Designing a nanobody against the POTRA domain of FtsQ

An exposed β-strand offers backbone hydrogen bonds that water can satisfy as readily as a protein can. A binder must align with them while also fitting the surrounding mixture of nonpolar and charged side chains. The site considered here lies on the POTRA domain of the cell division protein FtsQ from Chloroflexus aurantiacus, and the binder is a 125-residue nanobody.

Target sequence: FRVQTVEVVGAEFLSPERIVAAVPLRGLPIWLVDEEQAVAPLLTSPFVEEARLTLSLPDRARIVIVER

Starting nanobody: DVQLVESGGGLVQPGGSLRLSCAASGFTSSIAIMGWFRQAPGKEREFIGAINRGGDIIYYAVSEKGRFTISRDNSKNTLYLQMNSLRPEDTAVYYCAASEDEDLPTFRDGSFDYWGQGTLVTVSS

In silico complex, binder last:
Amino acid sequence: FRVQTVEVVGAEFLSPERIVAAVPLRGLPIWLVDEEQAVAPLLTSPFVEEARLTLSLPDRARIVIVER
Amino acid sequence: DVQLVESGGGLVQPGGSLRLSCAASGFTSSIAIMGWFRQAPGKEREFIGAINRGGDIIYYAVSEKGRFTISRDNSKNTLYLQMNSLRPEDTAVYYCAASEDEDLPTFRDGSFDYWGQGTLVTVSS
């Protein structure tokens, strides 16, 4: 099972391309993804209040962002 | 030159569902991302969500809270919006939008190059 679809929720003012680039998930085996470590780059932004990653079999990842 | 035509709007009862379609035509190979917006009477146009060309990256605004699903059919150059558990506050004109540039600065209406005419959705008993 590999990540094929990435959903991003809550990004209205942040650059969509930068969010996806900061959390490069496509093609990774789901069991290799550390959910907390994967979103850590997003939390370095002063415009991000919270970020969470949820993985769903067989191939989905969902990133939820709370903007400041 | 790209043209977008929305369809599927109409009158629906609260709790109901609708599926909107947006057919893209013209020089559609230039489209990198497509999205949905809506505008309720007296309000500013609001971002709902967007999907990239490959269909593998999907963006949603927080306000939709899982009731809406965006998809596309690459063989038909058609974007879809599935709306479930509709409420009276979902009443709006729904617009399809497209951009040639995947490096959008934001998901605001100024970031999109092409717009459809809109399709009216009315949620009322």
């Amino acid at each position: 099972f590999r990540v094929q679809t990435v959903e991003v929720v809550g990004a209205e003012f942040l650059s969509p391309e930068r969010i996806v680039a900061a959390v490069p998930l496509r093609g990774l085996p789901i069991w290799l993804v550390d959910e907390e470590q994967a979103v850590a780059p997003l939390l370095t932004s002063p415009f991000v209040e919270e970020a969470r990653l949820t993985l769903s079999l067989p191939d989905r990842a969902r990133i939820v962002i709370v903007e400041r | 030159d790209v043209q977008l035509v929305e369809s599927g709007g109409g009158l629906v009862q609260p709790g109901g569902s609708l599926r909107l379609s947006c057919a893209a035509s013209g020089f559609t190979s230039s489209i990198a991302i497509m999205g949905w917006f809506r505008q309720a009477p007296g309000k500013e146009r609001e971002f709902i969500g967007a999907i990239n060309r490959g269909g593998d990256i999907i963006y949603y605004a927080v306000s939709e809270k899982g009731r809406f699903t965006i998809s596309r059919d690459n063989s038909k150059n058609t974007l879809y919006l599935q709306m479930n558990s509709l409420r009276p506050e979902d009443t709006a004109v729904y617009y399809c939008a497209a951009s040639e540039d995947e490096d959008l600065p934001t998901f605001r209406d100024g970031s999109f190059d092409y717009w459809g005419q809109g399709t009216l959705v009315t949620v009322s008993s």

Residues are numbered sequentially along each chain, not by an antibody scheme. All structures and binding outcomes described here are computed rather than measured.

Initially, binder D56 and I58 in CDR2 and Y60 in the framework pair with the backbone of target V6, V8 and G10. CDR3 lies along target residues E12 to E17. Each variant is made from, and compared with, the best design so far, called the working design.

Variant 1. The binding prediction for D56F, in CDR2, is a loss. The aspartate forms a salt bridge with target R26. Phenylalanine keeps the backbone bond to target V6 and rests against Q4, T5, V6 and R26, but this broader contact apparently cannot repay the missing charge pair.

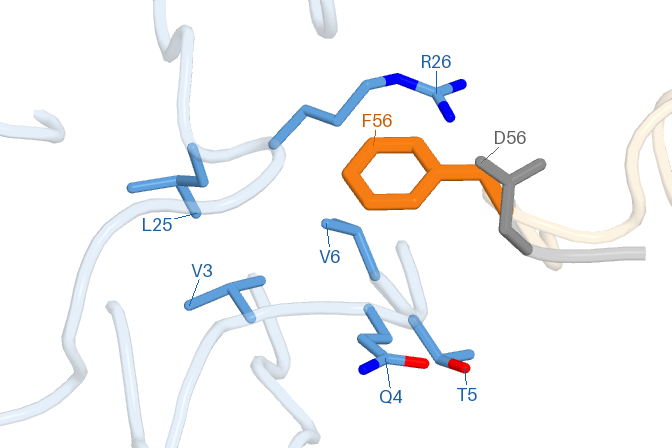
D56F, with the old side chain gray, the new one orange, and target residues including Q4, T5, V6 and R26 blue. Each close-up shows one of several predicted models, with close polar atoms joined by dashes; the text goes by what most predictions agree on, which may be fewer bonds.

Variant 2. E102H with D103V, both in CDR3, is predicted to destabilize the complex. Binder E102 grazes target E17, and D103 holds a like charge close to it. Removing these acids might be expected to relieve repulsion, yet the variant cannot be placed reliably on the target, and the contacts do not explain why.

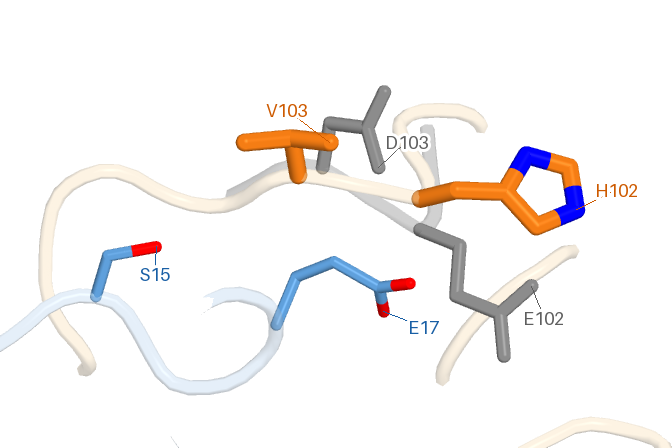
E102H and D103V with target S15 and E17.

Variant 3. I57F in CDR2 with T106M in CDR3 greatly weakens predicted binding. The original residues lie against target V20 and F13, respectively, and the variant has no dependable binding geometry. Both replacements are larger, so crowding at either site is plausible.

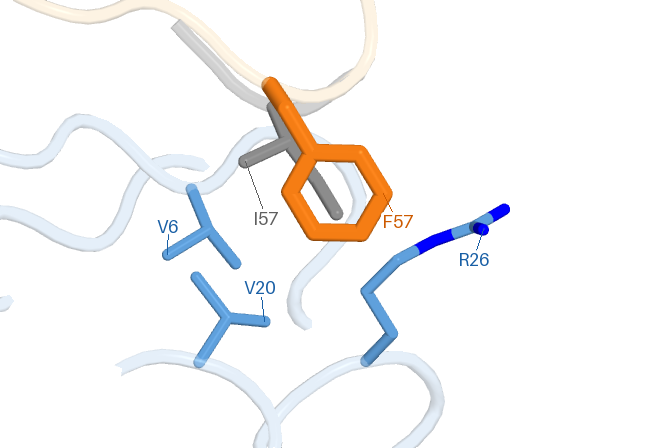
I57F with target V6, V20 and R26.

Variant 4. For I58L with E102R, the prediction is a large loss of binding. Binder I58 touches target T5 while its backbone bonds to V6 and V8, but the variant's placement is uncertain. Leucine favors strands less than isoleucine does, although the charge reversal near target E17 could equally be responsible.

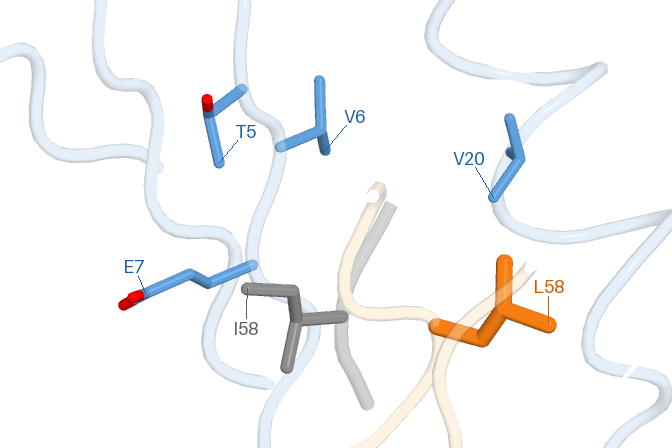
I58L, overlaid on the earlier pose, with target T5, V6, E7 and V20.

Variant 5. L104H, in CDR3, leaves the modelled complex about as stable as before. Leucine and histidine both merely brush target S15 and P16, which suggests that this side chain contributes little here. The working design keeps leucine.

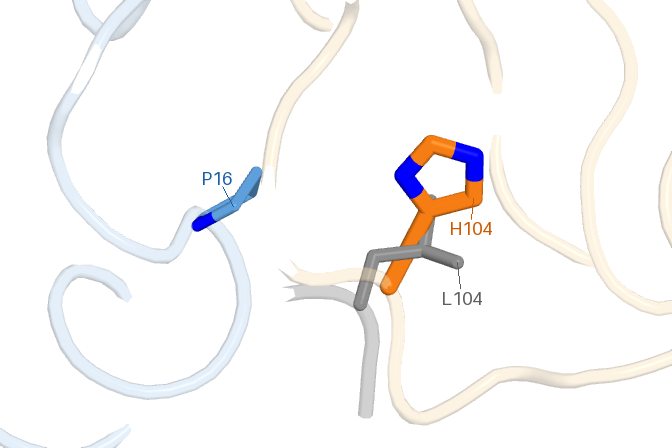
L104H with target P16.

Variant 6. Y59L in CDR2 with L104M weakens predicted binding. Binder Y59 spans a nonpolar patch formed by target V8, P16 and V20, whereas L104 is peripheral. No clear pose emerges for the variant. Loss of the broad aromatic ring is a likely cause, though neither substitution is tested alone.

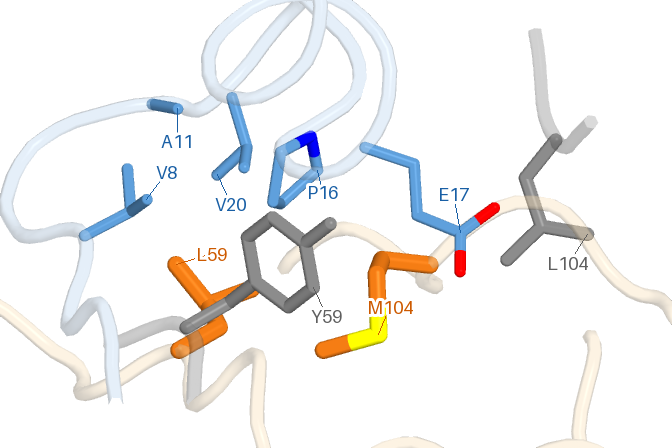
Y59L and L104M with target V8, P16, E17 and V20.

Variant 7. The computed result for I58V with the CDR3 substitution R108W is a large loss. Binder I58 belongs to the paired strand, while R108 has no consistent target contact at this stage. The variant lacks a trustworthy pose, leaving the cause unresolved.

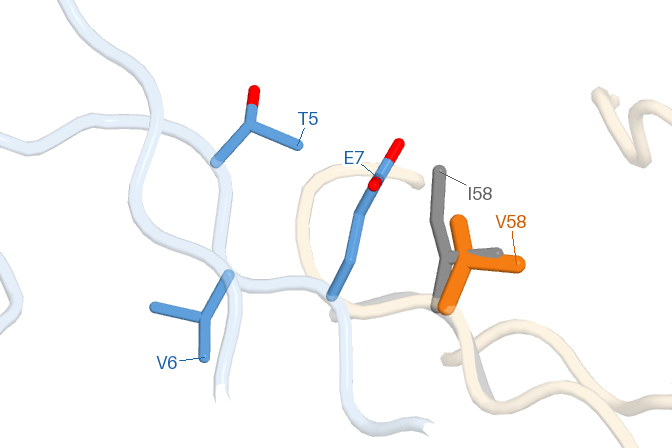
I58V, overlaid on the earlier pose, with target T5, V6 and E7.

Variant 8. T106S is predicted to stabilize the complex. Serine retains threonine's contact with target F13, and binder L104 gains a backbone hydrogen bond to target S15. Removing a methyl group may let the loop settle into a better bonding position. This variant becomes the working design.

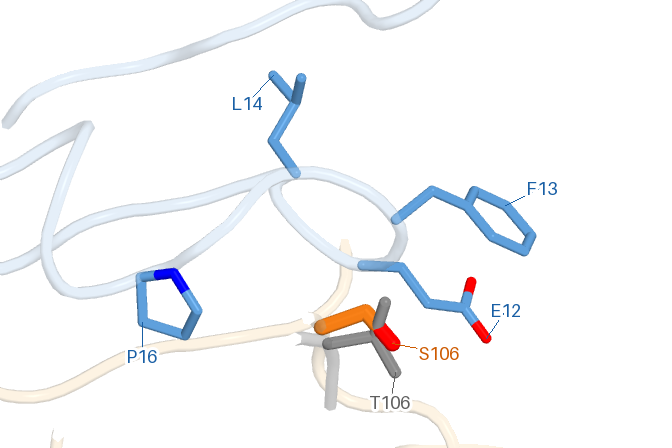
T106S with target E12, F13, L14 and P16.

Variant 9. P105E, in CDR3, weakens computed binding. Proline only skims target F13, L14 and S15. Glutamate makes firmer contact with S15, but binder L104 loses its bond to that residue, S106 leaves target F13, and I57 leaves target R26. The long side chain seems to be accommodated at the expense of the wider interface.

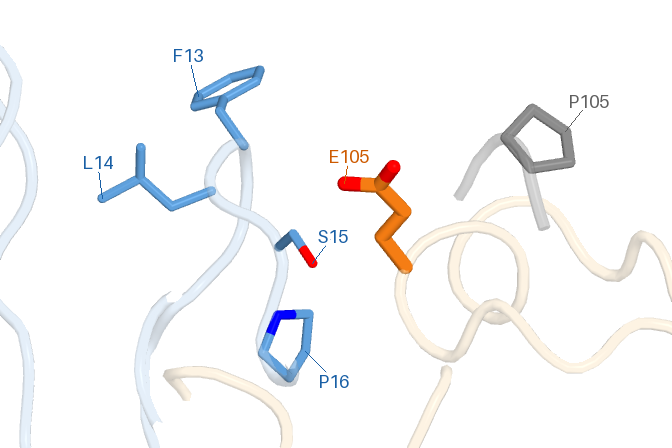
P105E, with the earlier binder overlaid on the new pose, beside target F13, L14, S15 and P16.

Variant 10. The binding prediction for P105D with F107L, both in CDR3, is a gain. D105 makes a backbone hydrogen bond with target S15, perhaps because removing the proline ring frees the main chain. Glutamate does not gain this bond, so aspartate's shorter reach or the accompanying substitution may matter. L107 preserves phenylalanine's backbone bond to target E12 and its contact with P16. Although binder V62 and D103 lose their packing against target G10 and E17, respectively, both substitutions are carried forward.

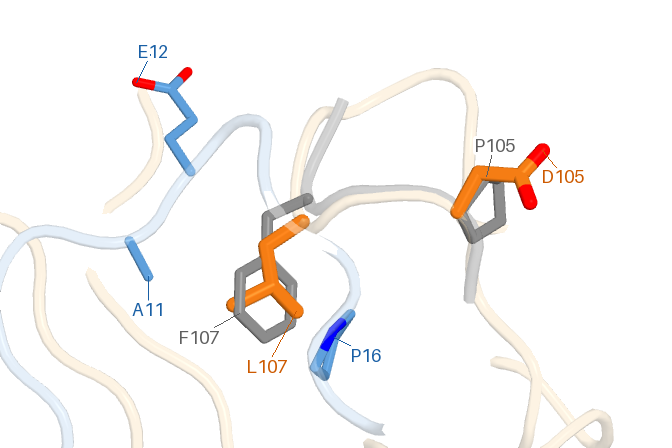
P105D and F107L with target A11, E12 and P16.

Variant 11. I57F with I58K strongly destabilizes the modelled complex. In the working design, I57 meets target V20 and I58 pairs with target V6 and V8. With both replaced, the nanobody finds no convincing placement, and this variant alone cannot separate their effects.

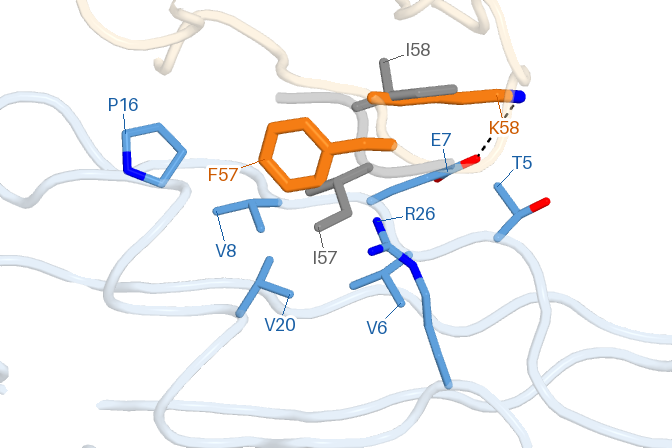
I57F and I58K with target V6, E7, V8, V20 and R26.

Variant 12. I58K alone leaves predicted binding essentially unchanged. Lysine keeps the bonds to target V6 and V8, which use only main-chain atoms. By inference, the preceding loss involves I57F, whose ring may fit poorly beside target V20. The working design stays as it is.

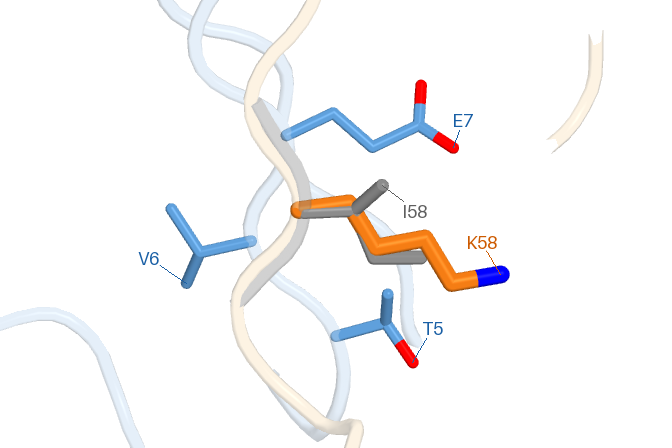
I58K with target T5, V6 and E7.

Variant 13. For I58Y with S106R, the computed result is a large loss. The original residues engage the target strand and target F13, respectively, and the variant has no well-defined pose. Added bulk at either position could be responsible.

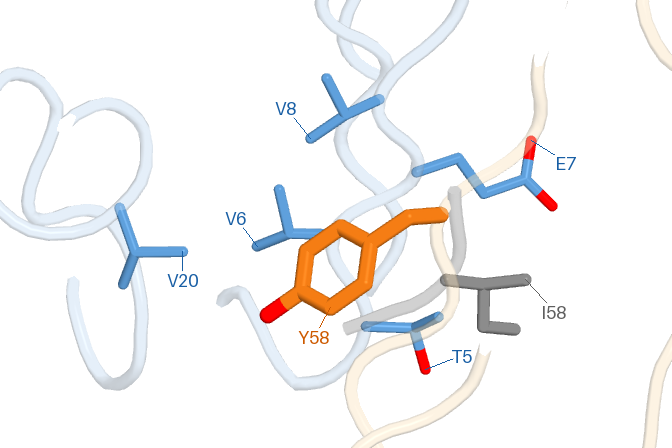
I58Y, overlaid on the earlier pose, with target T5, V6, E7 and V8.

Variant 14. I58K with the CDR3 substitution D109P is predicted to stabilize the complex. Binder position 58 keeps its backbone bonds, and neither residue at 109 touches the target consistently. Since I58K alone is neutral, the gain points to D109P, by itself or together with lysine. The contacts offer no explanation, though proline may restrain the loop in a useful shape. Both substitutions enter the working design.

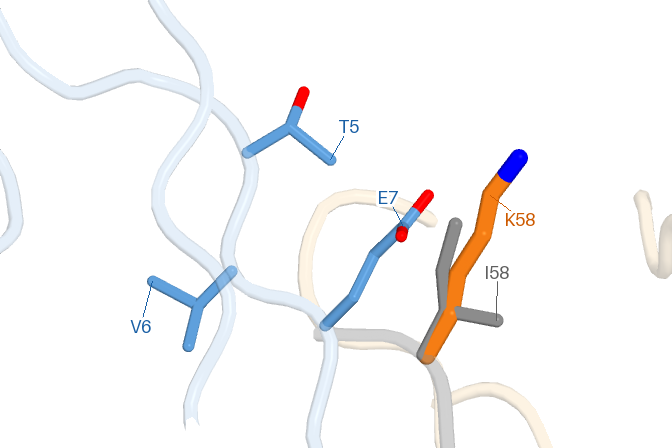
I58K beside target T5, V6 and E7.

Variant 15. E102Y with L107V greatly weakens predicted binding. Binder position 102 still only grazes target E17. Valine at 107 touches target E12 but loses the backbone bond to it and the contact with P16. Binder Y59, L104 and R108 also lose contact with target V20, P16 and E12, respectively, although K58 gains contact with target T5. The shorter, β-branched valine may unseat the loop, but its effect is not isolated.

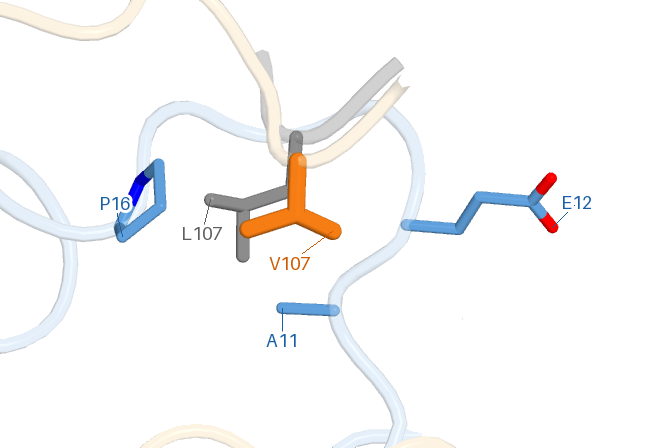
L107V with target A11, E12 and P16.

Variant 16. The binding prediction for D105T with S106M is a large loss. Threonine gives up the backbone bond to target S15 and only brushes that loop. Methionine still meets target F13, but binder L107 and R108 no longer rest against target E12. Either substitution could have shifted CDR3.

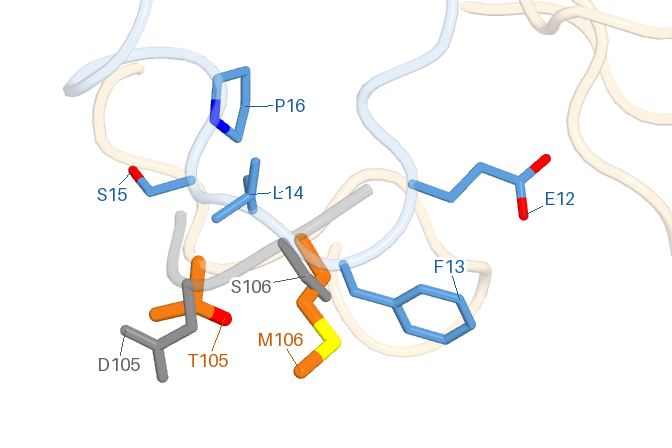
D105T and S106M with target E12, F13, S15 and P16.

The best design overall is variant 14, which carries I58K, P105D, T106S, F107L and D109P. It is predicted to bind far better than the starting nanobody, and its interface is modelled with confidence.

Final nanobody: DVQLVESGGGLVQPGGSLRLSCAASGFTSSIAIMGWFRQAPGKEREFIGAINRGGDIKYYAVSEKGRFTISRDNSKNTLYLQMNSLRPEDTAVYYCAASEDEDLDSLRPGSFDYWGQGTLVTVSS

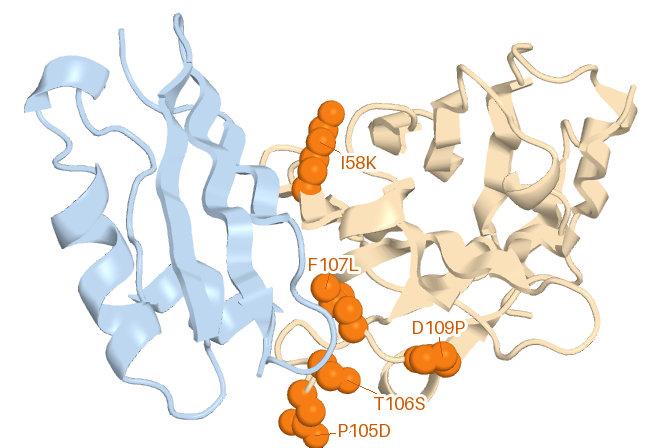
The final complex, with the target pale blue, the binder pale orange, and side chains that differ from the start as orange spheres.

The predictions favor a binder that pairs with the target strand through the backbone of positions 56, 58 and 60. Along this segment they favor aspartate at 56 for its salt bridge to target R26, isoleucine at 57 against target V20, and tyrosine at 59 across target V8, P16 and V20, with a hydrogen bond to the P16 backbone. Position 58 accepts isoleucine or lysine.

In CDR3, the favored arrangement has L104 and D105 making backbone hydrogen bonds with target S15, a small serine at 106 against target F13, and leucine at 107 reaching target E12 and P16. Binder R108 touches target F13 and forms a salt bridge with E12, with proline following at 109.

The predictions argue against phenylalanine at 56 or 57 and glutamate at 105. Evidence from paired substitutions also cautions, less firmly, against bulky residues at 106, leucine at 59, valine at 107, and replacement of the acids at 102 and 103.